The binder covers a patch of strands, loops and a short stretch of helix on pyridoxamine 5'-phosphate oxidase from Actinomycetes. It is a 77-residue minibinder, and it meets this surface with its third and fourth helices.

Target: MASWQDVERAEPEFAQRVRALFDAHKHKTIATLRADGSPRISGIEAVFEGGELVFGSMPNARKGADLRSDPRFALHSATVDPVEGAEAQWPGEAKISGRAIAAGPITEERDGDRFHADIAEVVHTHLNQEATMLVIEWRSPPQGLRRIERE

Starting binder: RSLEEYVEELKEYIPTDEMEDAVREFDDSDDSEEKNEALETLEDLVYDFLMDPKISPEAYEKLEELLAEIWRAARKQ

Computed backbone of the complex, before any changes:
């Protein structure tokens, strides 16, 4: 498991591309787990701050309770479709998954829940000039970076 | 300004039927857990539009204002 700073240090060019996608739109989709283990999809603001990926939820929100019960999460960047005829210029999509760690003192119910990511996996997907899908996965050590081409 | 008033201003930009339903559930409930659920529903609807790349700058600004009011309301529950 790694901080965002650890990812940047291990793979700076890859991390820069993922960061650009996340920075382009502060609002993300998050997957969390309900108490019974079933998935929940919701919106969230997630930003990079001080070497961490940081996100939060409103006080008493179900997504916040999910993360306190089971800290596993997955974030997906906001999406933009490739433009026909300009697929190689598509910035792609990014996903980050791991475990949510409570960030500093949590005031009960008043200011909401704040978290930073203990990252297990980062994925960047984009298209090459031939419009085939290129997937780059980073996993916390010892696995590291992997490149996969798909149609 | 109330959640209803913020949502009313959005009607000329986006479909607001679901947001109106969530606001009504918030306003009609006396239970803070039910109010919190309505606020979270409303927040999710707002995020869906904020992530739409075709949203107009005017609607985006109004959605951000509504989002801030949702969070203020949640702190009061």
């Amino acid at each position: 498991m790694a901080s965002w700073q650890d990812v940047e240090r291990a793979e700076p060019e890859f991390a820069q591309r993922v960061r650009a996608l996340f920075d382009a739109h502060k609002h993300k989709t998050i997957a969390t787990l309900r108490a019974d283990g079933s998935p929940r999809i919701s919106g969230i603001e997630a930003v990079f701050e001080g070497g961490e990926l940081v996100f939060g939820s409103m006080p008493n929100a179900r997504k916040g309770a999910d993360l306190r019960s089971d800290p596993r999460f997955a974030l997906h960047s906001a999406t933009v479709d490739p433009v026909e005829g300009a697929e190689a210029q598509w910035p792609g999509e990014a996903k980050i998954s791991g475990r949510a760690i409570a960030a500093g003192p949590i005031t009960e119910e008043r200011d909401g829940d704040r978290f930073h990511a203990d990252i297990a996996e980062v994925v960047h997907t984009h298209l090459n000039q031939e419009a085939t899908m290129l997937v780059i996965e980073w996993r916390s050590p010892p696995q590291g970076l992997r490149r996969i081409e798909r149609e | 300004r109330s959640l209803e008033e913020y949502v009313e201003e959005l009607k000329e930009y986006i479909p607001t039927d679901e947001m109106e339903d969530a606001v009504r559930e918030f306003d009609d409930s006396d239970d803070s857990e039910e109010k919190n659920e309505a606020l979270e529903t409303l927040e999710d609807l707002v995020y869906d539009f904020l992530m739409d790349p075709k949203i107009s700058p005017e609607a985006y600004e109004k959605l951000e204002e509504l989002l801030a009011e949702i969070w203020r309301a949640a702190r009061k529950q």

Every structure and outcome here is computed, with no assay behind it. Each design is compared with its parent, the best design so far, and edits always refer to the binder.

How would you rate E40N+Y60N: does it help, hurt or make no difference?

Prediction: it helps, and both edits carry forward. On helix 3, Asn40 gives up the glutamate's salt bridge to target Arg62, but packs against target Met58 and hydrogen-bonds to the backbone of target Asn60 and Arg62. Binder Glu37 and Asp44 now pair with that arginine, although Asp44 lets go of target Lys63. On helix 4, replacing Tyr60 removes a contact with target His27. The gain cannot be assigned to either edit alone.

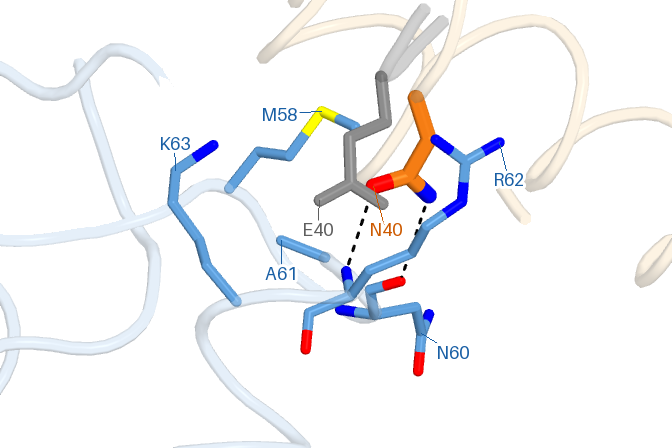
E40N beside target Met58, Asn60, Ala61, Arg62 and Lys63, with the old side chain gray, the new one orange and target residues blue. Throughout, dashed lines are the polar contacts of just the one model drawn; the text counts only contacts that most of the models share.

Would you tell me whether E37S+E64R is predicted to bind more tightly or more loosely than the parent?

Prediction: far more loosely. Ser37 offers target Arg62 a hydrogen bond in place of a salt bridge. On helix 4, Glu64 had a salt bridge to target Lys26 and a hydrogen bond to target His27, whereas arginine only grazes them. Two charge pairs vanish together, and either loss could matter.

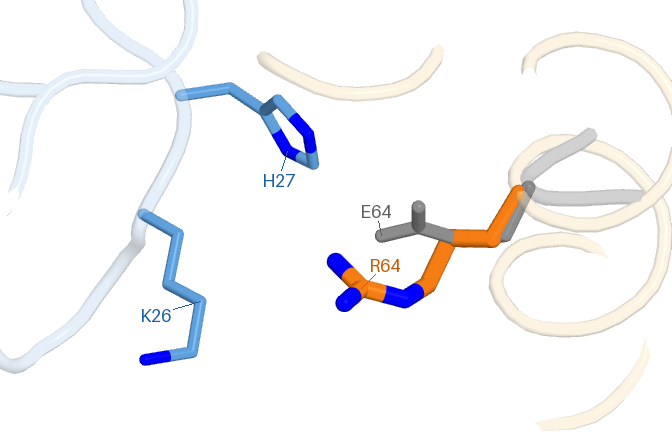
E64R near target Lys26 and His27.

How does T41D stack up against the parent?

Prediction: ahead of it, so Asp41 stays. On helix 3, the threonine's hydrogen bond to target Arg62 becomes a salt bridge, and binder Ile70 settles against target Met58. Arginine spreads its charge over a group that can engage several partners, which probably explains why another carboxylate is welcome.

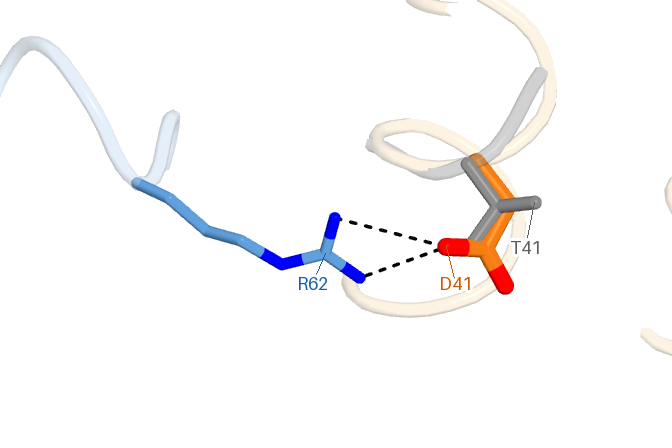
T41D beside target Arg62.

I'm curious: is E64T+L67A expected to hold the target more firmly than the parent does?

Prediction: no, less firmly. Short, neutral Thr64 loses the bonds to target Lys26 and His27, and Ala67, one helical turn along, gives up leucine's faint contact with that histidine. The missing salt bridge is the likelier cause, though the edits are not separated.

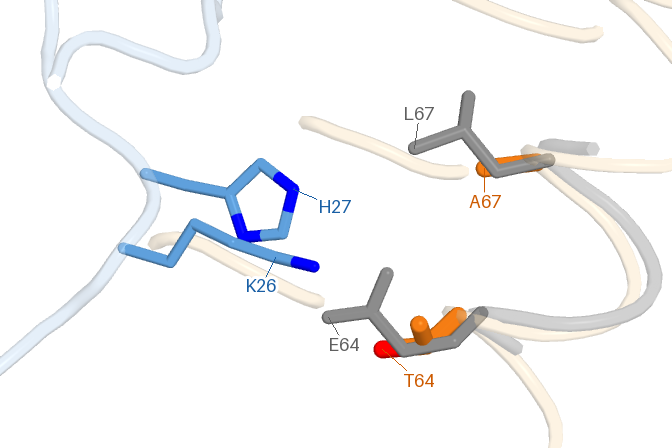
E64T+L67A near target Lys26 and His27.

Does E64W help, hurt or leave things unchanged?

Prediction: it hurts badly. Tryptophan lies against target Lys26, His27 and Glu45, but the glutamate's salt bridge and hydrogen bond are gone. Other contacts shift too, with binder Met51 and Ile70 each losing some packing. Extra surface apparently cannot replace the charge pair.

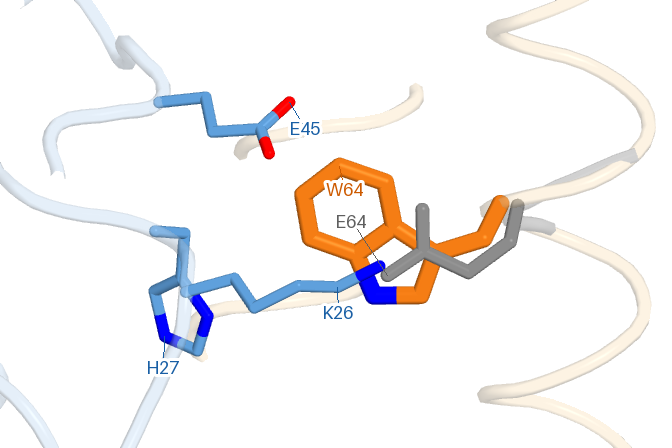
E64W among target Lys26, His27 and Glu45.

Should we expect tighter or looser binding from E43R?

Prediction: much looser. On helix 3, Glu43 packs against target Met58 and pairs with target Lys63. With arginine there, the binder cannot be placed reliably, so we have no new contacts to read. Repulsion from the lysine is a plausible explanation.

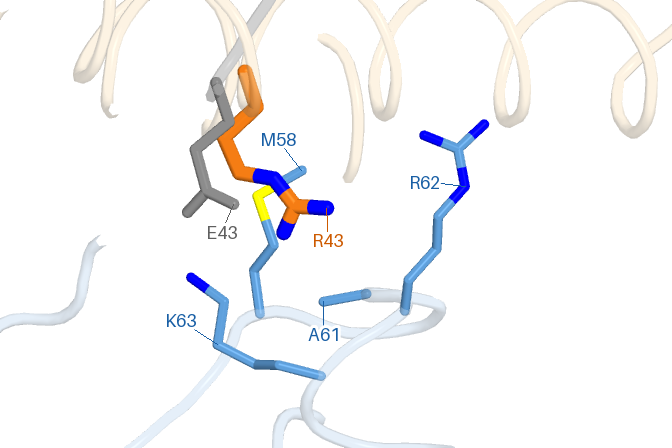
E43R with target Met58, Ala61, Arg62 and Lys63.

Where does L39F+R75Q stand relative to the parent?

Prediction: far behind it. On helix 3, Phe39 turns a glancing contact with target Met58 into real packing, while binder Ile70 loses its own contact there. Near the end of helix 4, Gln75 still rests on target Pro59 and adds a hydrogen bond to the backbone of target Glu109. These contacts do not readily explain so large a drop.

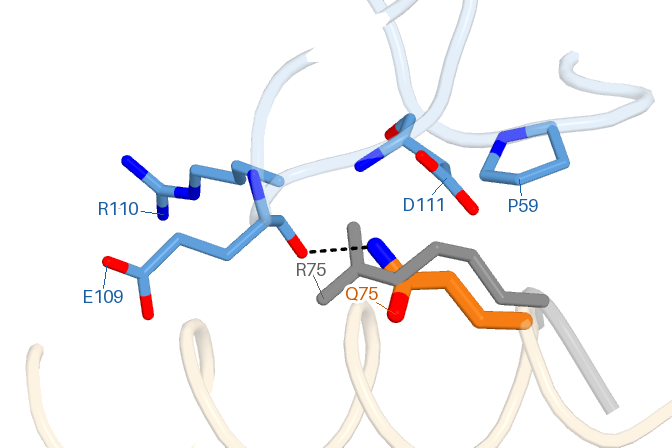
R75Q near target Pro59, Glu109, Arg110 and Asp111.

What do you think: does E37D+A73L give a firmer predicted grip?

Prediction: no, a weaker one. Asp37 preserves the salt bridge to target Arg62, and position 73 on helix 4 makes no lasting target contact as either alanine or leucine. Binder Ile70 leaves target Met58, but Asn36 and Trp71 of the binder gain contacts, so the cause is unclear.

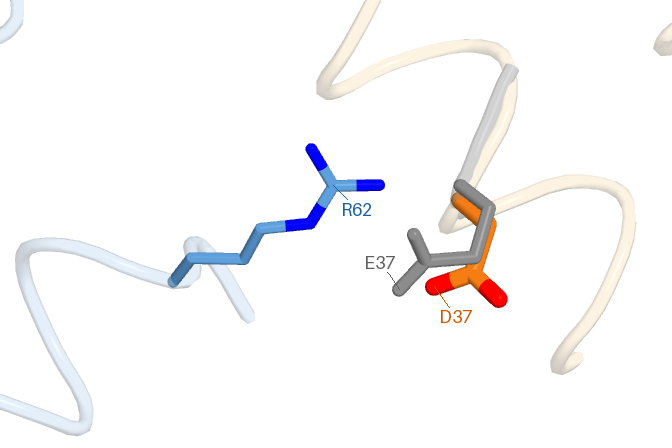
E37D beside target Arg62.

What is your rating of E64K: helpful, harmful or neutral?

Prediction: very harmful. Lys64 loses the pairing with target Lys26 and only brushes target His27. This lone edit supports the inference that the site wants a negative charge.

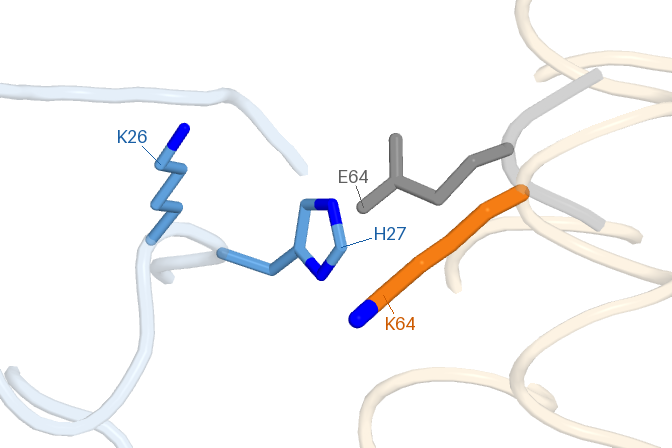
E64K near target Lys26 and His27.

Could you say whether N40S+K76R tightens or loosens the modelled binding?

Prediction: it loosens it greatly. Ser40 keeps only some packing on target Arg62, losing both backbone hydrogen bonds and the contacts with target Met58 and Ala61. Arg76, at the binder's tail, drops the lysine's marginal contact with target Arg110. Serine's short reach is the more likely problem, though neither edit is tested alone.

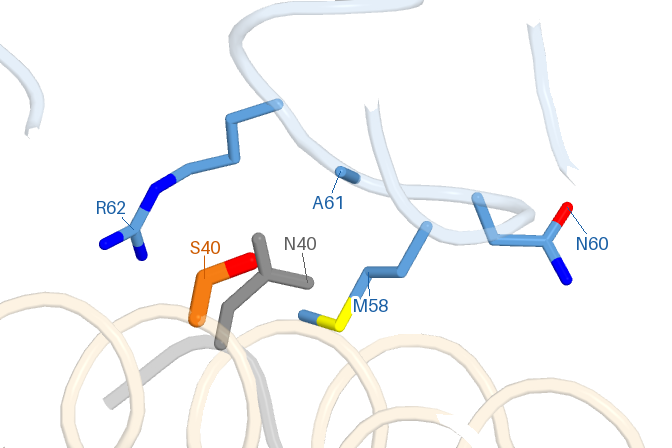
N40S near target Met58, Asn60, Ala61 and Arg62.

How does L39Y+W71Y compare with the parent?

Prediction: well behind it. Tyr39 gains packing on target Met58. On helix 4, Trp71 covered target Ser57 and Met58, but the smaller tyrosine reaches only the methionine, which binder Ile70 again leaves. New backbone hydrogen bonds from the binder's tail to target Arg110 do not rescue the design. Both designs with a ring at 39 fare poorly, but each carries a second edit.

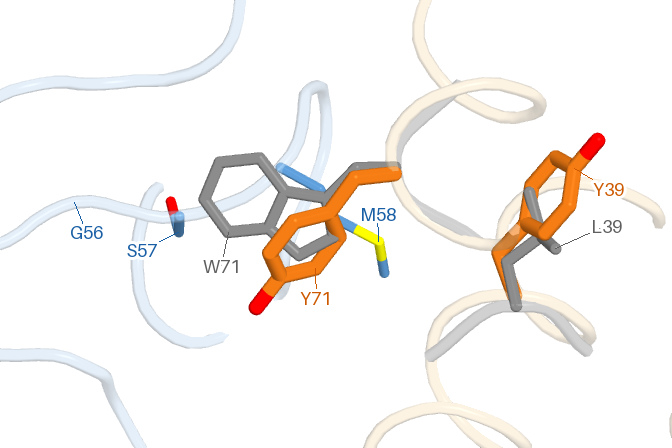
L39Y+W71Y around target Gly56, Ser57 and Met58.

I wonder, does E64Q+R75Q leave the target more firmly bound in the prediction?

Prediction: no, far less firmly. Gln64 has nearly the shape of glutamate, but makes only a hydrogen bond to target Lys26 and loses the one to target His27. Gln75 keeps its packing on target Pro59 and adds target Arg110. The result fits a need for charge at 64, although R75Q may share the blame.

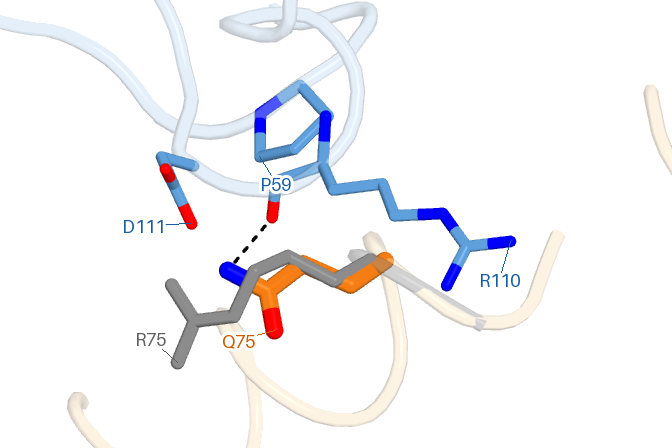
R75Q near target Pro59, Arg110 and Asp111.

Would you rate Y47M+L67K as a help, a hindrance or neither?

Prediction: a help, and both edits join the parent. On helix 3, Met47 keeps the tyrosine's packing on target His27 and Gly43 but releases target Ile44. Where Leu67 hardly met the target, lysine forms a salt bridge with target Glu45 and hydrogen-bonds to target His27, which binder Glu64 stops doing. Binder Leu50 and Pro53 also reach target His25, and the proline meets target Ala78. The new charge pair and wider footprint may both contribute, so the edits share the credit.

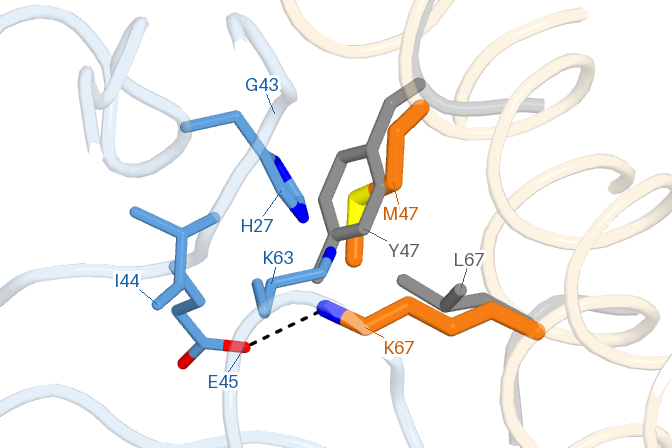
Y47M+L67K among target His27, Gly43, Ile44, Glu45 and Lys63.

Please tell me, is E43D+M51L predicted to bind more tightly or more loosely?

Prediction: neither; it binds about as well, and the parent stays. Asp43 retains the contacts with target Met58 and Lys63, suggesting that charge matters more than length here. At the end of helix 3, Leu51 packs on target Lys28 and Gly43 as methionine did, trading target Thr29 for His27.

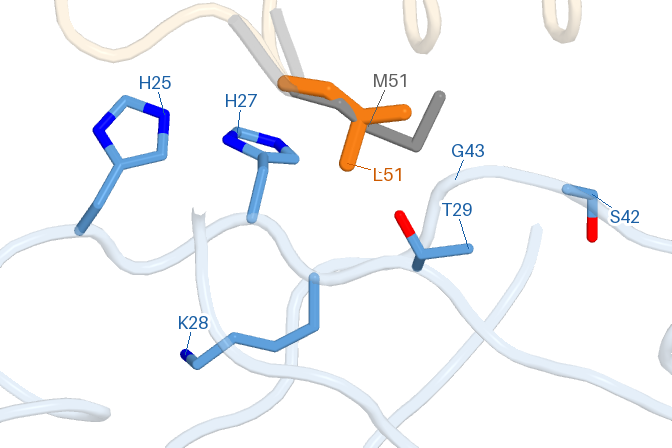
M51L near target His25, His27, Lys28, Thr29, Ser42 and Gly43.

How does N40R measure up to the parent?

Prediction: it falls behind. Arg40 still packs on target Met58 and Arg62 and bonds to the backbone of target Asn60. However, it loses target Ala61 and the asparagine's bond to the backbone of target Arg62, meeting that residue through its own backbone instead. A long, positive side chain probably fits less well beside the target's arginine.

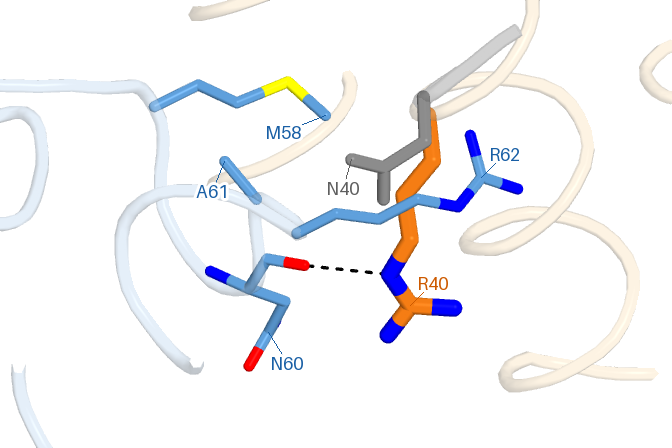
N40R beside target Met58, Asn60, Ala61 and Arg62.

I'd welcome your view: is the computed hold any firmer with I70M+R75M?

Prediction: no, it is less firm. In this parent, Ile70 only skims target Met58, and methionine does no more. Met75 keeps target Pro59 but loses the arginine's contact with target Asp111, while binder Asn40 and Pro53 shed some packing. Losing a positive charge near an aspartate may contribute.

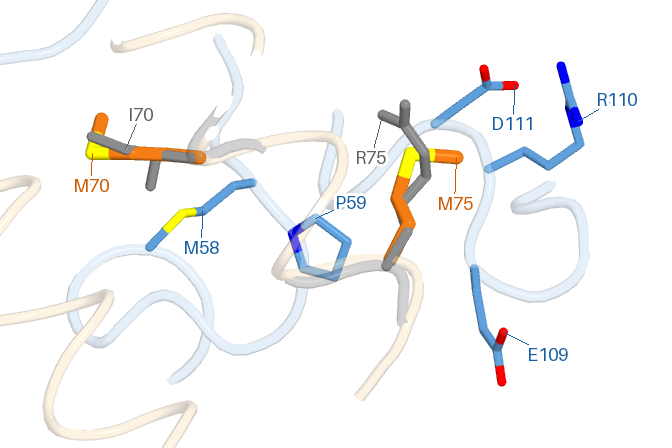
I70M+R75M near target Met58, Pro59, Glu109, Arg110 and Asp111.

How do you rate T16V+M51L: helpful, harmful or neutral?

Prediction: neutral, so the parent is kept. Position 16 lies in a binder loop and has no lasting target contact before or after. Leu51 again swaps target Thr29 for His27, suggesting that either hydrophobic side chain serves.

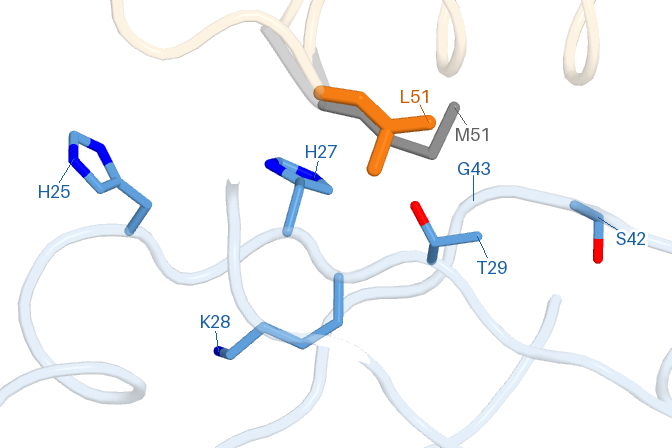
M51L near target His25, His27, Lys28, Thr29, Ser42 and Gly43.

The best design overall is E40N+T41D+Y47M+Y60N+L67K. It is predicted to bind far better than the starting binder, with a confidently modelled interface.

Final binder: RSLEEYVEELKEYIPTDEMEDAVREFDDSDDSEEKNEALNDLEDLVMDFLMDPKISPEANEKLEELKAEIWRAARKQ

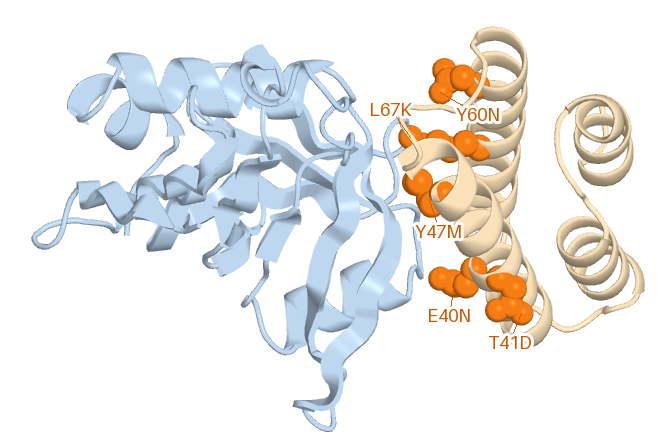
The whole final complex, with the target pale blue, the binder pale orange and side chains that differ from the start as orange spheres.

What, then, does this target want? The predictions favor matched charges: binder Glu37, Asp41 and Asp44 around target Arg62, an acid of either length at 43 for target Lys63, and Glu64 for target Lys26. Binder Lys67, which arrived together with Met47, supplies the opposite charge for target Glu45.

Between these pairs, they favor asparagine at binder position 40 to bond with the target's backbone, Met47 and Leu50 against target His27, and methionine or leucine at 51. Binder Trp71, Ala74 and Arg75 cover the target from Ser57 to Pro59, and every design that changes 71 or 75 does worse, though always alongside another edit.

The predictions argue most clearly against a positive residue at binder position 43, removing the acid at 64, and arginine at 40. More tentatively, they discourage serine at 40 and aromatic rings at 39.